Nanobody substitutions against a molybdopterin synthase sulfur carrier subunit

The target was the molybdopterin synthase sulfur carrier subunit from Chloroflexota.

Target sequence: MLVKVKLFATLRKYLPGATLGTAVDFEVQEGSSLLDLFALLNIPAEEVKLTYVNGIYCDPETILNNADEVGIFPPVGGG

Starting nanobody, numbered sequentially along the chain: EVQLVESGGGVVQPGGSLRLSCVASRIPLRDLYIAWYRQTPGNQRDWLATIASGGGTAYADSVKGRFTVSRDNAKNTVYLQMNSLRPEDTALYYCRDYLSGYWGQGTLVTVSS

The predicted pose of the binder on its target:
């Protein structure tokens, strides 16, 4: 299944080569969670403050569905 | 932009192993997200495995435990190691870059006694 992933602020380092401000499509196995997505992208869970799925705040154990739009945010950090 | 060329396909007996290569050009692997797909006649391409720029991997349940994706950044090459091959693994195998959406031309794997 495909999910659309957008990383914000300092987390953008985990999608090098991606165009700023764009979501990237990824294939994952049906039944994958946000935690599985973090592992694929090599994002430490402790660097994640908030995750949206389709505009709704979700816990990392949330199971993803096809075509879900995922936004991942770090703790507010001074740049 | 990115160019992808698959190789390593061939004819192998059931239970055998084969390693496919996907050579990327113009963009270093650390900026790419490479996935393997396969296609049989009359069907859509099926996703098999992904290797992300940071080295994280994901597998479809159908190949987990039998196929391993890996990379060599110095050679700008992604590999698909296929073990315990079965006749149903017979397909045209493609690599794809998720960021650009570009596909390679494919390499044929035939598993036949």

Every structure and outcome here was predicted, and no binding was measured.

The first mutant combined D31A, Y33F and T50R. In the starting design, the initial reference, Tyr33 of CDR1 hydrogen-bonded to the backbone of target Tyr14 and packed against Leu15 and Phe26. Binder Asp31 only grazed target Pro16 and Gly17, as Thr50 did Glu27 and Leu40. The mutant ranked far lower and had no reliable pose. Losing the tyrosine hydroxyl or burying a long arginine could have been responsible.

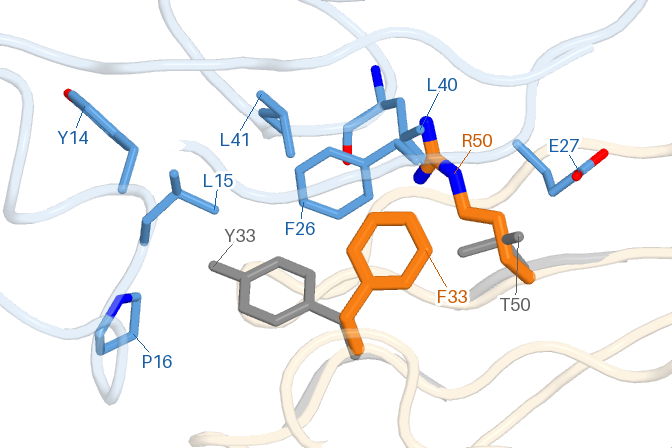
Y33F and T50R on the reference pose near target Tyr14, Phe26 and Leu40, with old side chains gray, new ones orange and target residues blue. Dashes in these pictures mark polar contacts in a single prediction; the description keeps to bonds found in a majority of the models.

D31Y and Y33F were tried with G56S, at a CDR2 glycine that lightly touched target Ala39 and Leu40. This mutant was far inferior by the score and could not be placed confidently. It too lacked the Tyr33 hydroxyl, though the other substitutions prevented assigning blame.

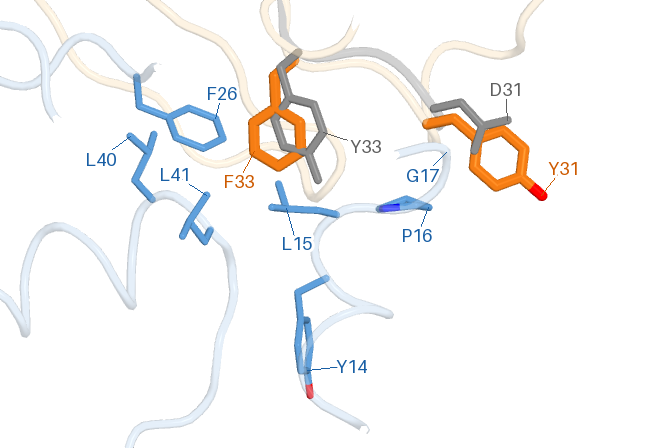
Y33F and D31Y near target Tyr14, Pro16 and Gly17.

Next came S53K, Y59G and Y98D. Binder Ser53 and Tyr59 brushed target Pro16 and Gln29 respectively, while Tyr98 of CDR3 packed against Phe26 and Glu27 and hydrogen-bonded to the latter's backbone. The modelled interaction got much weaker, with no dependable pose. An aspartate facing target Asp25 and Glu27 may have been repelled.

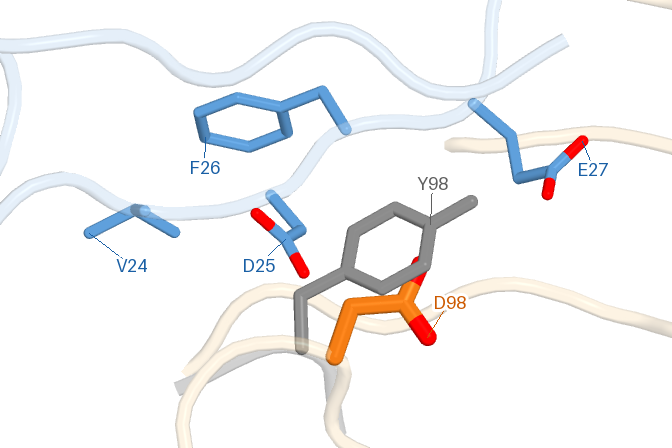
Y98D on the reference pose beside target Asp25, Phe26 and Glu27.

R30K and D31Y altered two binder residues skimming target Pro16, and L99P replaced a leucine lying against target Gly17, Ala18 and Val24. The set was expected to hurt badly, and its placement was uncertain. Proline may have cost hydrophobic contact and distorted CDR3.

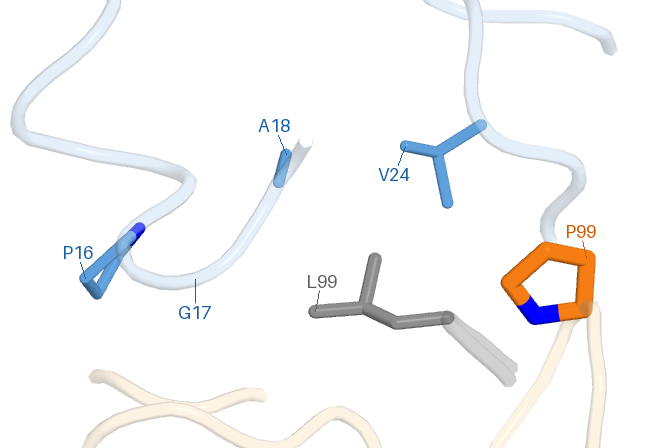
L99P on the reference pose near target Gly17, Ala18 and Val24.

D31N and S53A, both at the fringe of target Pro16, were joined by A58G, where the alanine rested on target Leu40. The mutant ranked lower and settled into no convincing pose. Removing a methyl group from Leu40 was one possible cause.

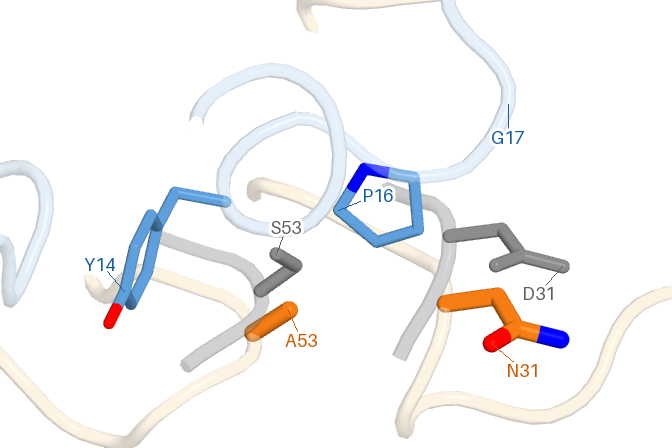
S53A and D31N near target Tyr14, Pro16 and Gly17.

Y33M alone replaced the ring that packed on target Leu15 and Phe26 and hydrogen-bonded to Tyr14. The modelled interaction got weaker. The nanobody adopted a different pose, with Met33 against target Leu35, Asp36 and Ala39, suggesting that tyrosine had helped fix the starting orientation.

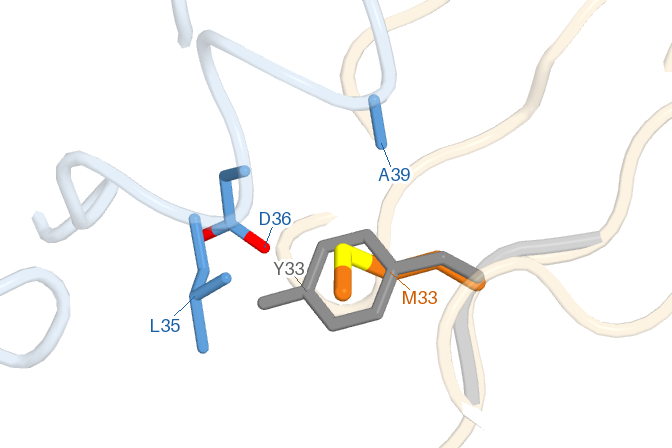
Y33M near target Leu35, Asp36 and Ala39, with the old binder laid onto the new pose.

G54L and Y59F changed CDR2 residues that made glancing contact with target Asn42 and Gln29 respectively. The pair ranked higher and became the reference. Leu54 packed against target Tyr14, Pro16 and Asn42, while Phe59 stayed peripheral. Binder Gly56 gained a backbone hydrogen bond to Asn42, and Tyr33 switched its bond from the backbone of Tyr14 to that of Pro16. The leucine's added packing was the likelier source of the gain, though it was not tested alone.

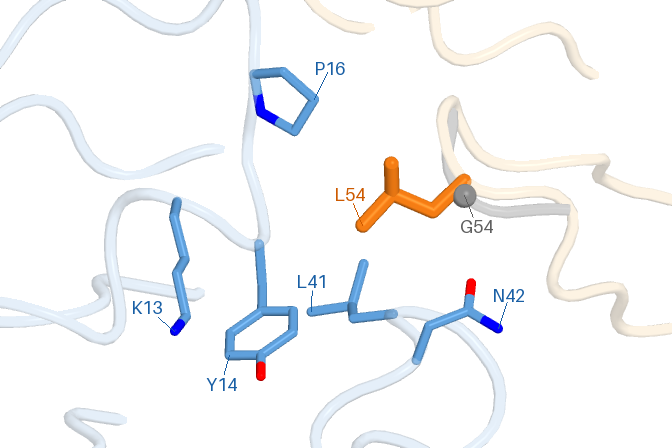
G54L among target Tyr14, Pro16 and Asn42.

Y33N, G56P and T57P replaced that tyrosine, the glycine bonded to target Asn42, and a threonine grazing target Leu40. The mutant was far inferior by the score, without a credible pose. Consecutive prolines probably strained CDR2, and asparagine would be a poor partner for target Leu15 and Phe26.

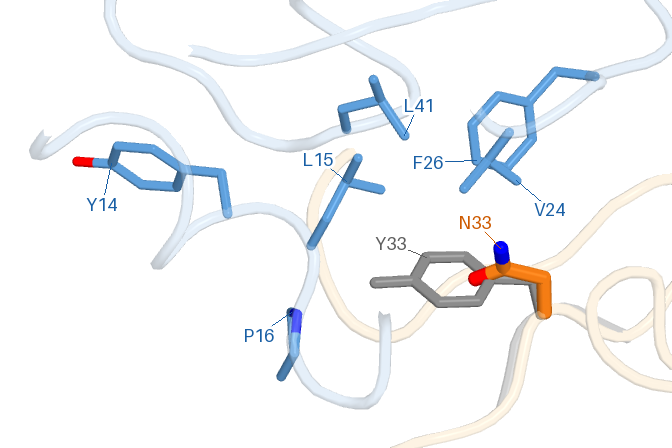
Y33N on the reference pose near target Leu15, Pro16 and Phe26.

Another mutant carried D31M, Y33V and S53P. Binder Asp31 now packed on target Gly17, Tyr33 still covered Leu15 and Phe26 while bonding to Pro16, and Ser53 hardly reached Pro16. The modelled interaction got stronger, and this became the reference. Met31 lay against target Pro16 and Gly17, Val33 kept Phe26, and Pro53 covered Leu15 and Pro16. Binder Leu54 left Pro16, and Gly55 gained a backbone hydrogen bond to Asn42. The nonpolar trio apparently shared out the surface around the old tyrosine, making its hydroxyl dispensable.

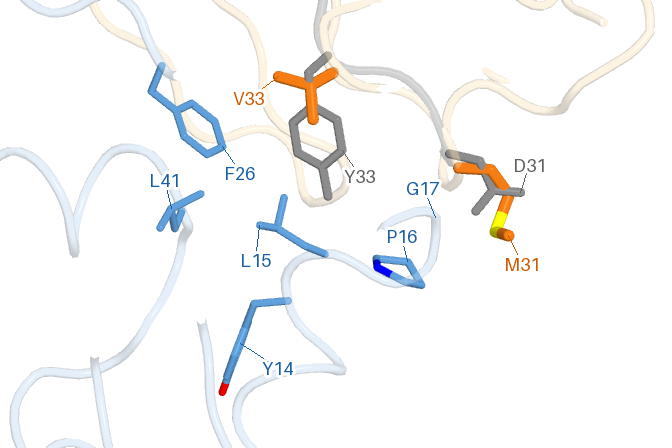
Y33V and D31M near target Leu15, Pro16, Gly17 and Phe26.

G56H put a side chain on a glycine whose backbone bonded to target Asn42. It ranked far lower. His56 packed on target Leu40 and Asn42 and hydrogen-bonded to Asn42, but the Gly55 bond disappeared. The new contacts may not have repaid disturbing a turn suited to glycine.

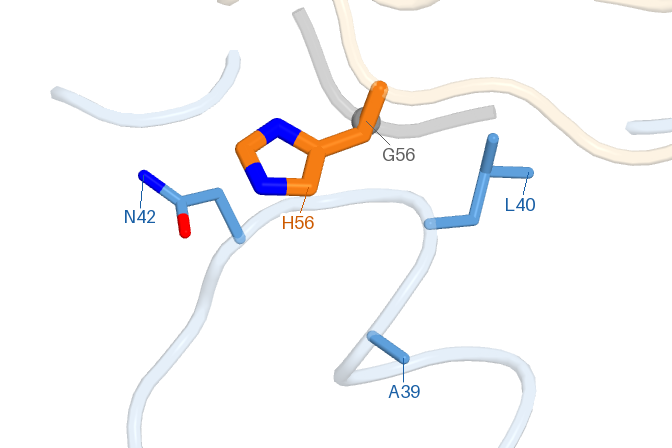
G56H beside target Ala39, Leu40 and Asn42.

T57F enlarged a binder residue at the edge of target Leu40. The substitution was expected to hurt severely, and no trustworthy pose emerged. The threonine's slight contact did not explain so large a loss.

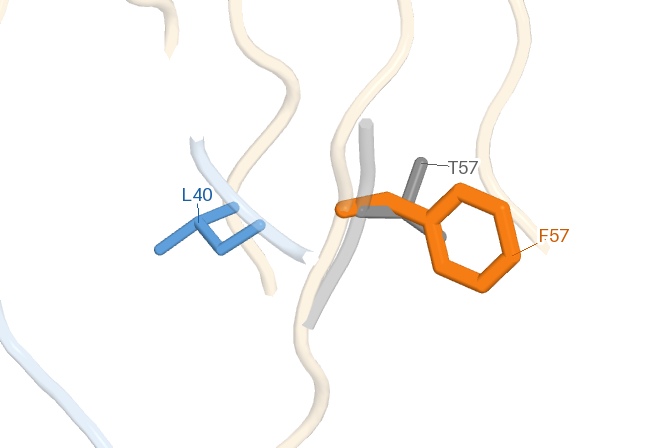
T57F on the reference pose near target Leu40.

V33I and L54F enlarged the valine on target Phe26 and the leucine on target Tyr14 and Asn42. The pair was inferior by the score. Ile33 additionally reached target Leu15, and Phe54 reached Pro16, so the extra bulk perhaps crowded a surface already covered by binder Pro53.

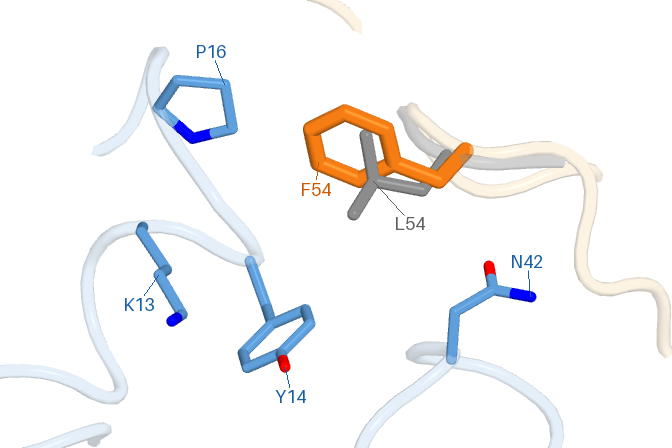
L54F near target Tyr14, Pro16 and Asn42.

T50I and G55H replaced a threonine now packed on target Leu40 and a glycine bonded through its backbone to target Asn42. The modelled interaction got much weaker, leaving the pose unresolved. Histidine may again have upset the turn, although the isoleucine could not be excluded.

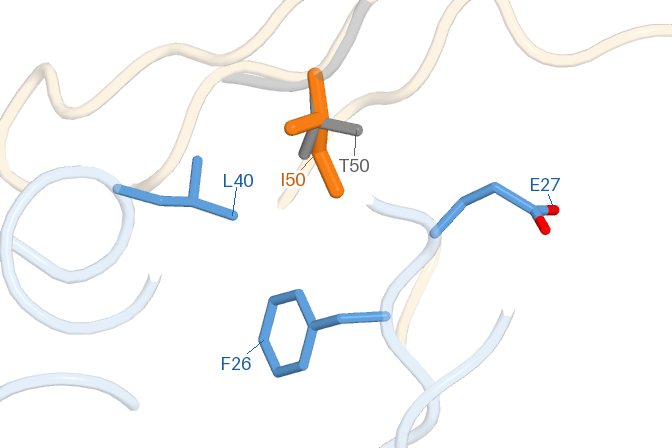
T50I on the reference pose near target Phe26, Glu27 and Leu40.

Y98M exchanged a CDR3 tyrosine that by now packed only on target Phe26. It ranked higher and became the reference. Met98 lay against target Asp25, framework Tyr37 gained packing on target Glu27, and Thr50 lost its packing on Leu40. The slimmer, flexible side chain probably let the framework settle against the target strand.

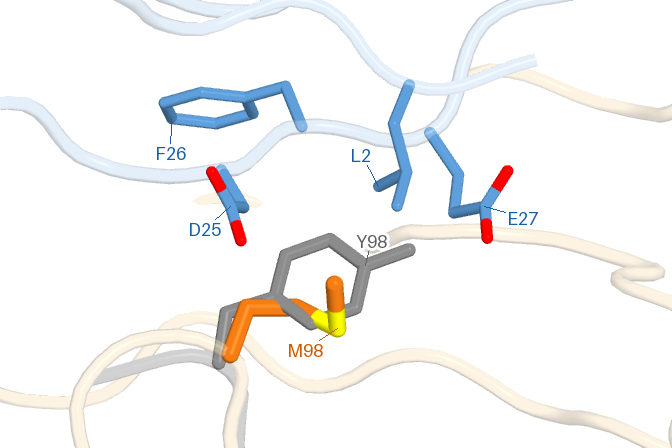
Y98M beside target Asp25, Phe26 and Glu27.

L29V, L54G and L99I changed three binder leucines: the first had no steady contact, the second touched target Tyr14 and Asn42, and the third Gly17 and Val24. The mutant ranked about level, and the reference stayed. Ile99 kept the same partners, while Gly54 made a backbone hydrogen bond to Asn42 as Gly56 lost its own. Leucine at 54 thus seemed dispensable in this background.

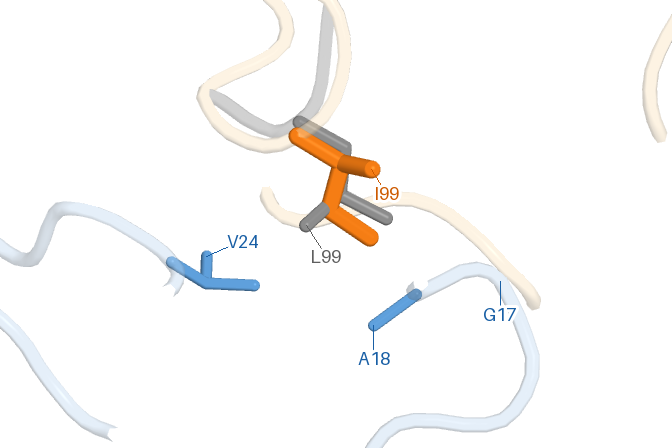
L99I near target Gly17, Ala18 and Val24.

P53S and L54N put polar residues in place of the proline on target Leu15 and Pro16 and the leucine on target Tyr14 and Asn42. The pair was far inferior by the score. Ser53 retained only Pro16. Asn54 left Tyr14 but hydrogen-bonded to the target Leu41 backbone and, through its own backbone, to Asn42. Binder Gly56 lost its bond, and Thr50 regained Leu40. Since glycine had been tolerated at 54, losing the proline's packing and rigidity, or introducing the asparagine's amide, seemed the likelier cost.

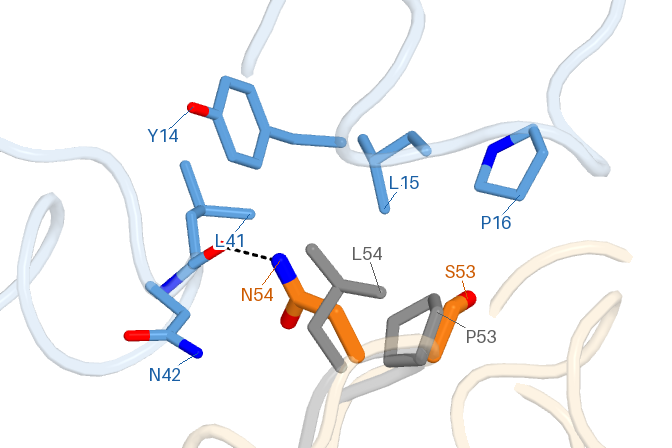
L54N and P53S near target Leu15, Pro16, Leu41 and Asn42.

F59I, M98I and L99K altered residues that respectively brushed target Gln29, packed on Asp25, and packed on Gly17 and Val24. They were expected to hurt greatly and gave no reliable pose. A charge against Val24 was a plausible liability, as was a branched residue at binder position 98.

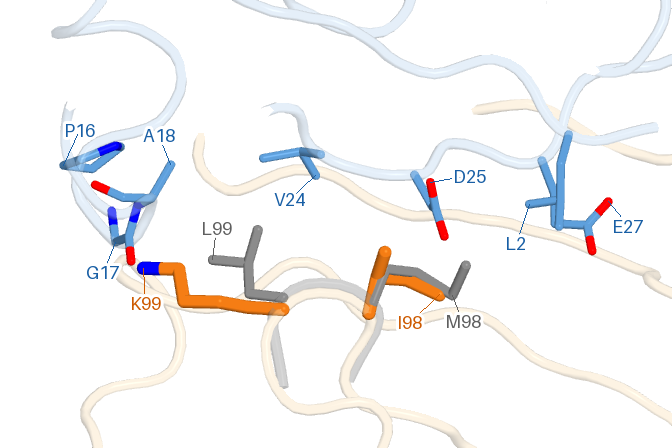
L99K and M98I on the reference pose near target Gly17, Val24 and Asp25.

V33G, P53S and L54F changed the binder's contacts with target Phe26, with Leu15 and Pro16, and with Tyr14 and Asn42. The mutant ranked far lower and could not be docked with confidence. Losing both valine and proline probably stripped too much from the nonpolar patch.

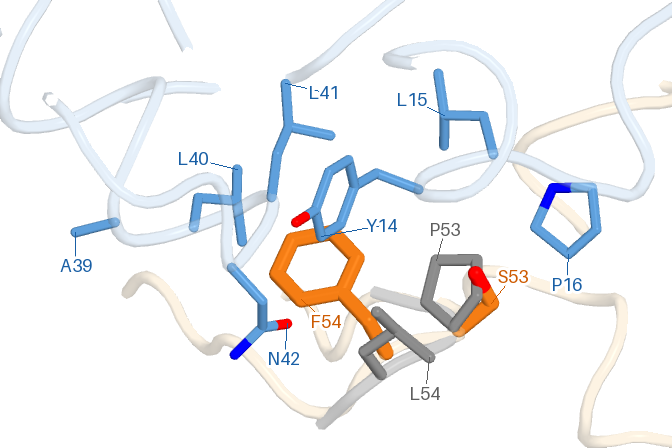
L54F and P53S on the reference pose near target Tyr14, Leu15, Pro16 and Asn42.

The best design overall carried D31M, Y33V, S53P, G54L, Y59F and Y98M. It ranked far higher than the start and had a confidently predicted interface.

Final sequence: EVQLVESGGGVVQPGGSLRLSCVASRIPLRMLVIAWYRQTPGNQRDWLATIAPLGGTAFADSVKGRFTVSRDNAKNTVYLQMNSLRPEDTALYYCRDMLSGYWGQGTLVTVSS

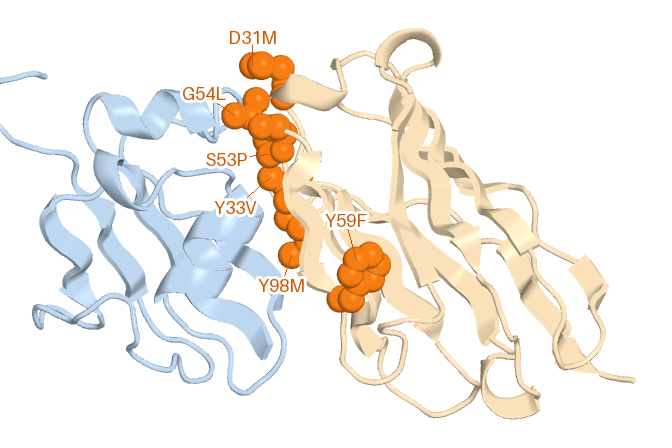
The whole final complex, with the target pale blue, the binder pale orange and side chains differing from the start as orange spheres.

For this target, the predictions favored close nonpolar coverage of Tyr14 through Gly17 and of Phe26, supplied by binder Met31, Val33, Pro53 and Leu54, with 54 also tolerating glycine. They favored flexible methionine at 98 beside target Asp25, and leucine or isoleucine at 99 against Gly17 and Val24. The best model also kept small alanines at 52 and 58 on target Leu40, and the Gly56 backbone bonded to Asn42. Its framework held target Glu27 through Gln29, with Trp47 packing across them, Tyr37 hydrogen-bonding to Glu27 and the Asp61 backbone to Gln29.

The predictions disfavored bulky side chains at binder positions 56 and 57 and, less certainly because the substitutions came in groups, histidine at 55, charge at 98 or 99, polar residues at 53 and 54 together, and joint enlargement of 33 and 54.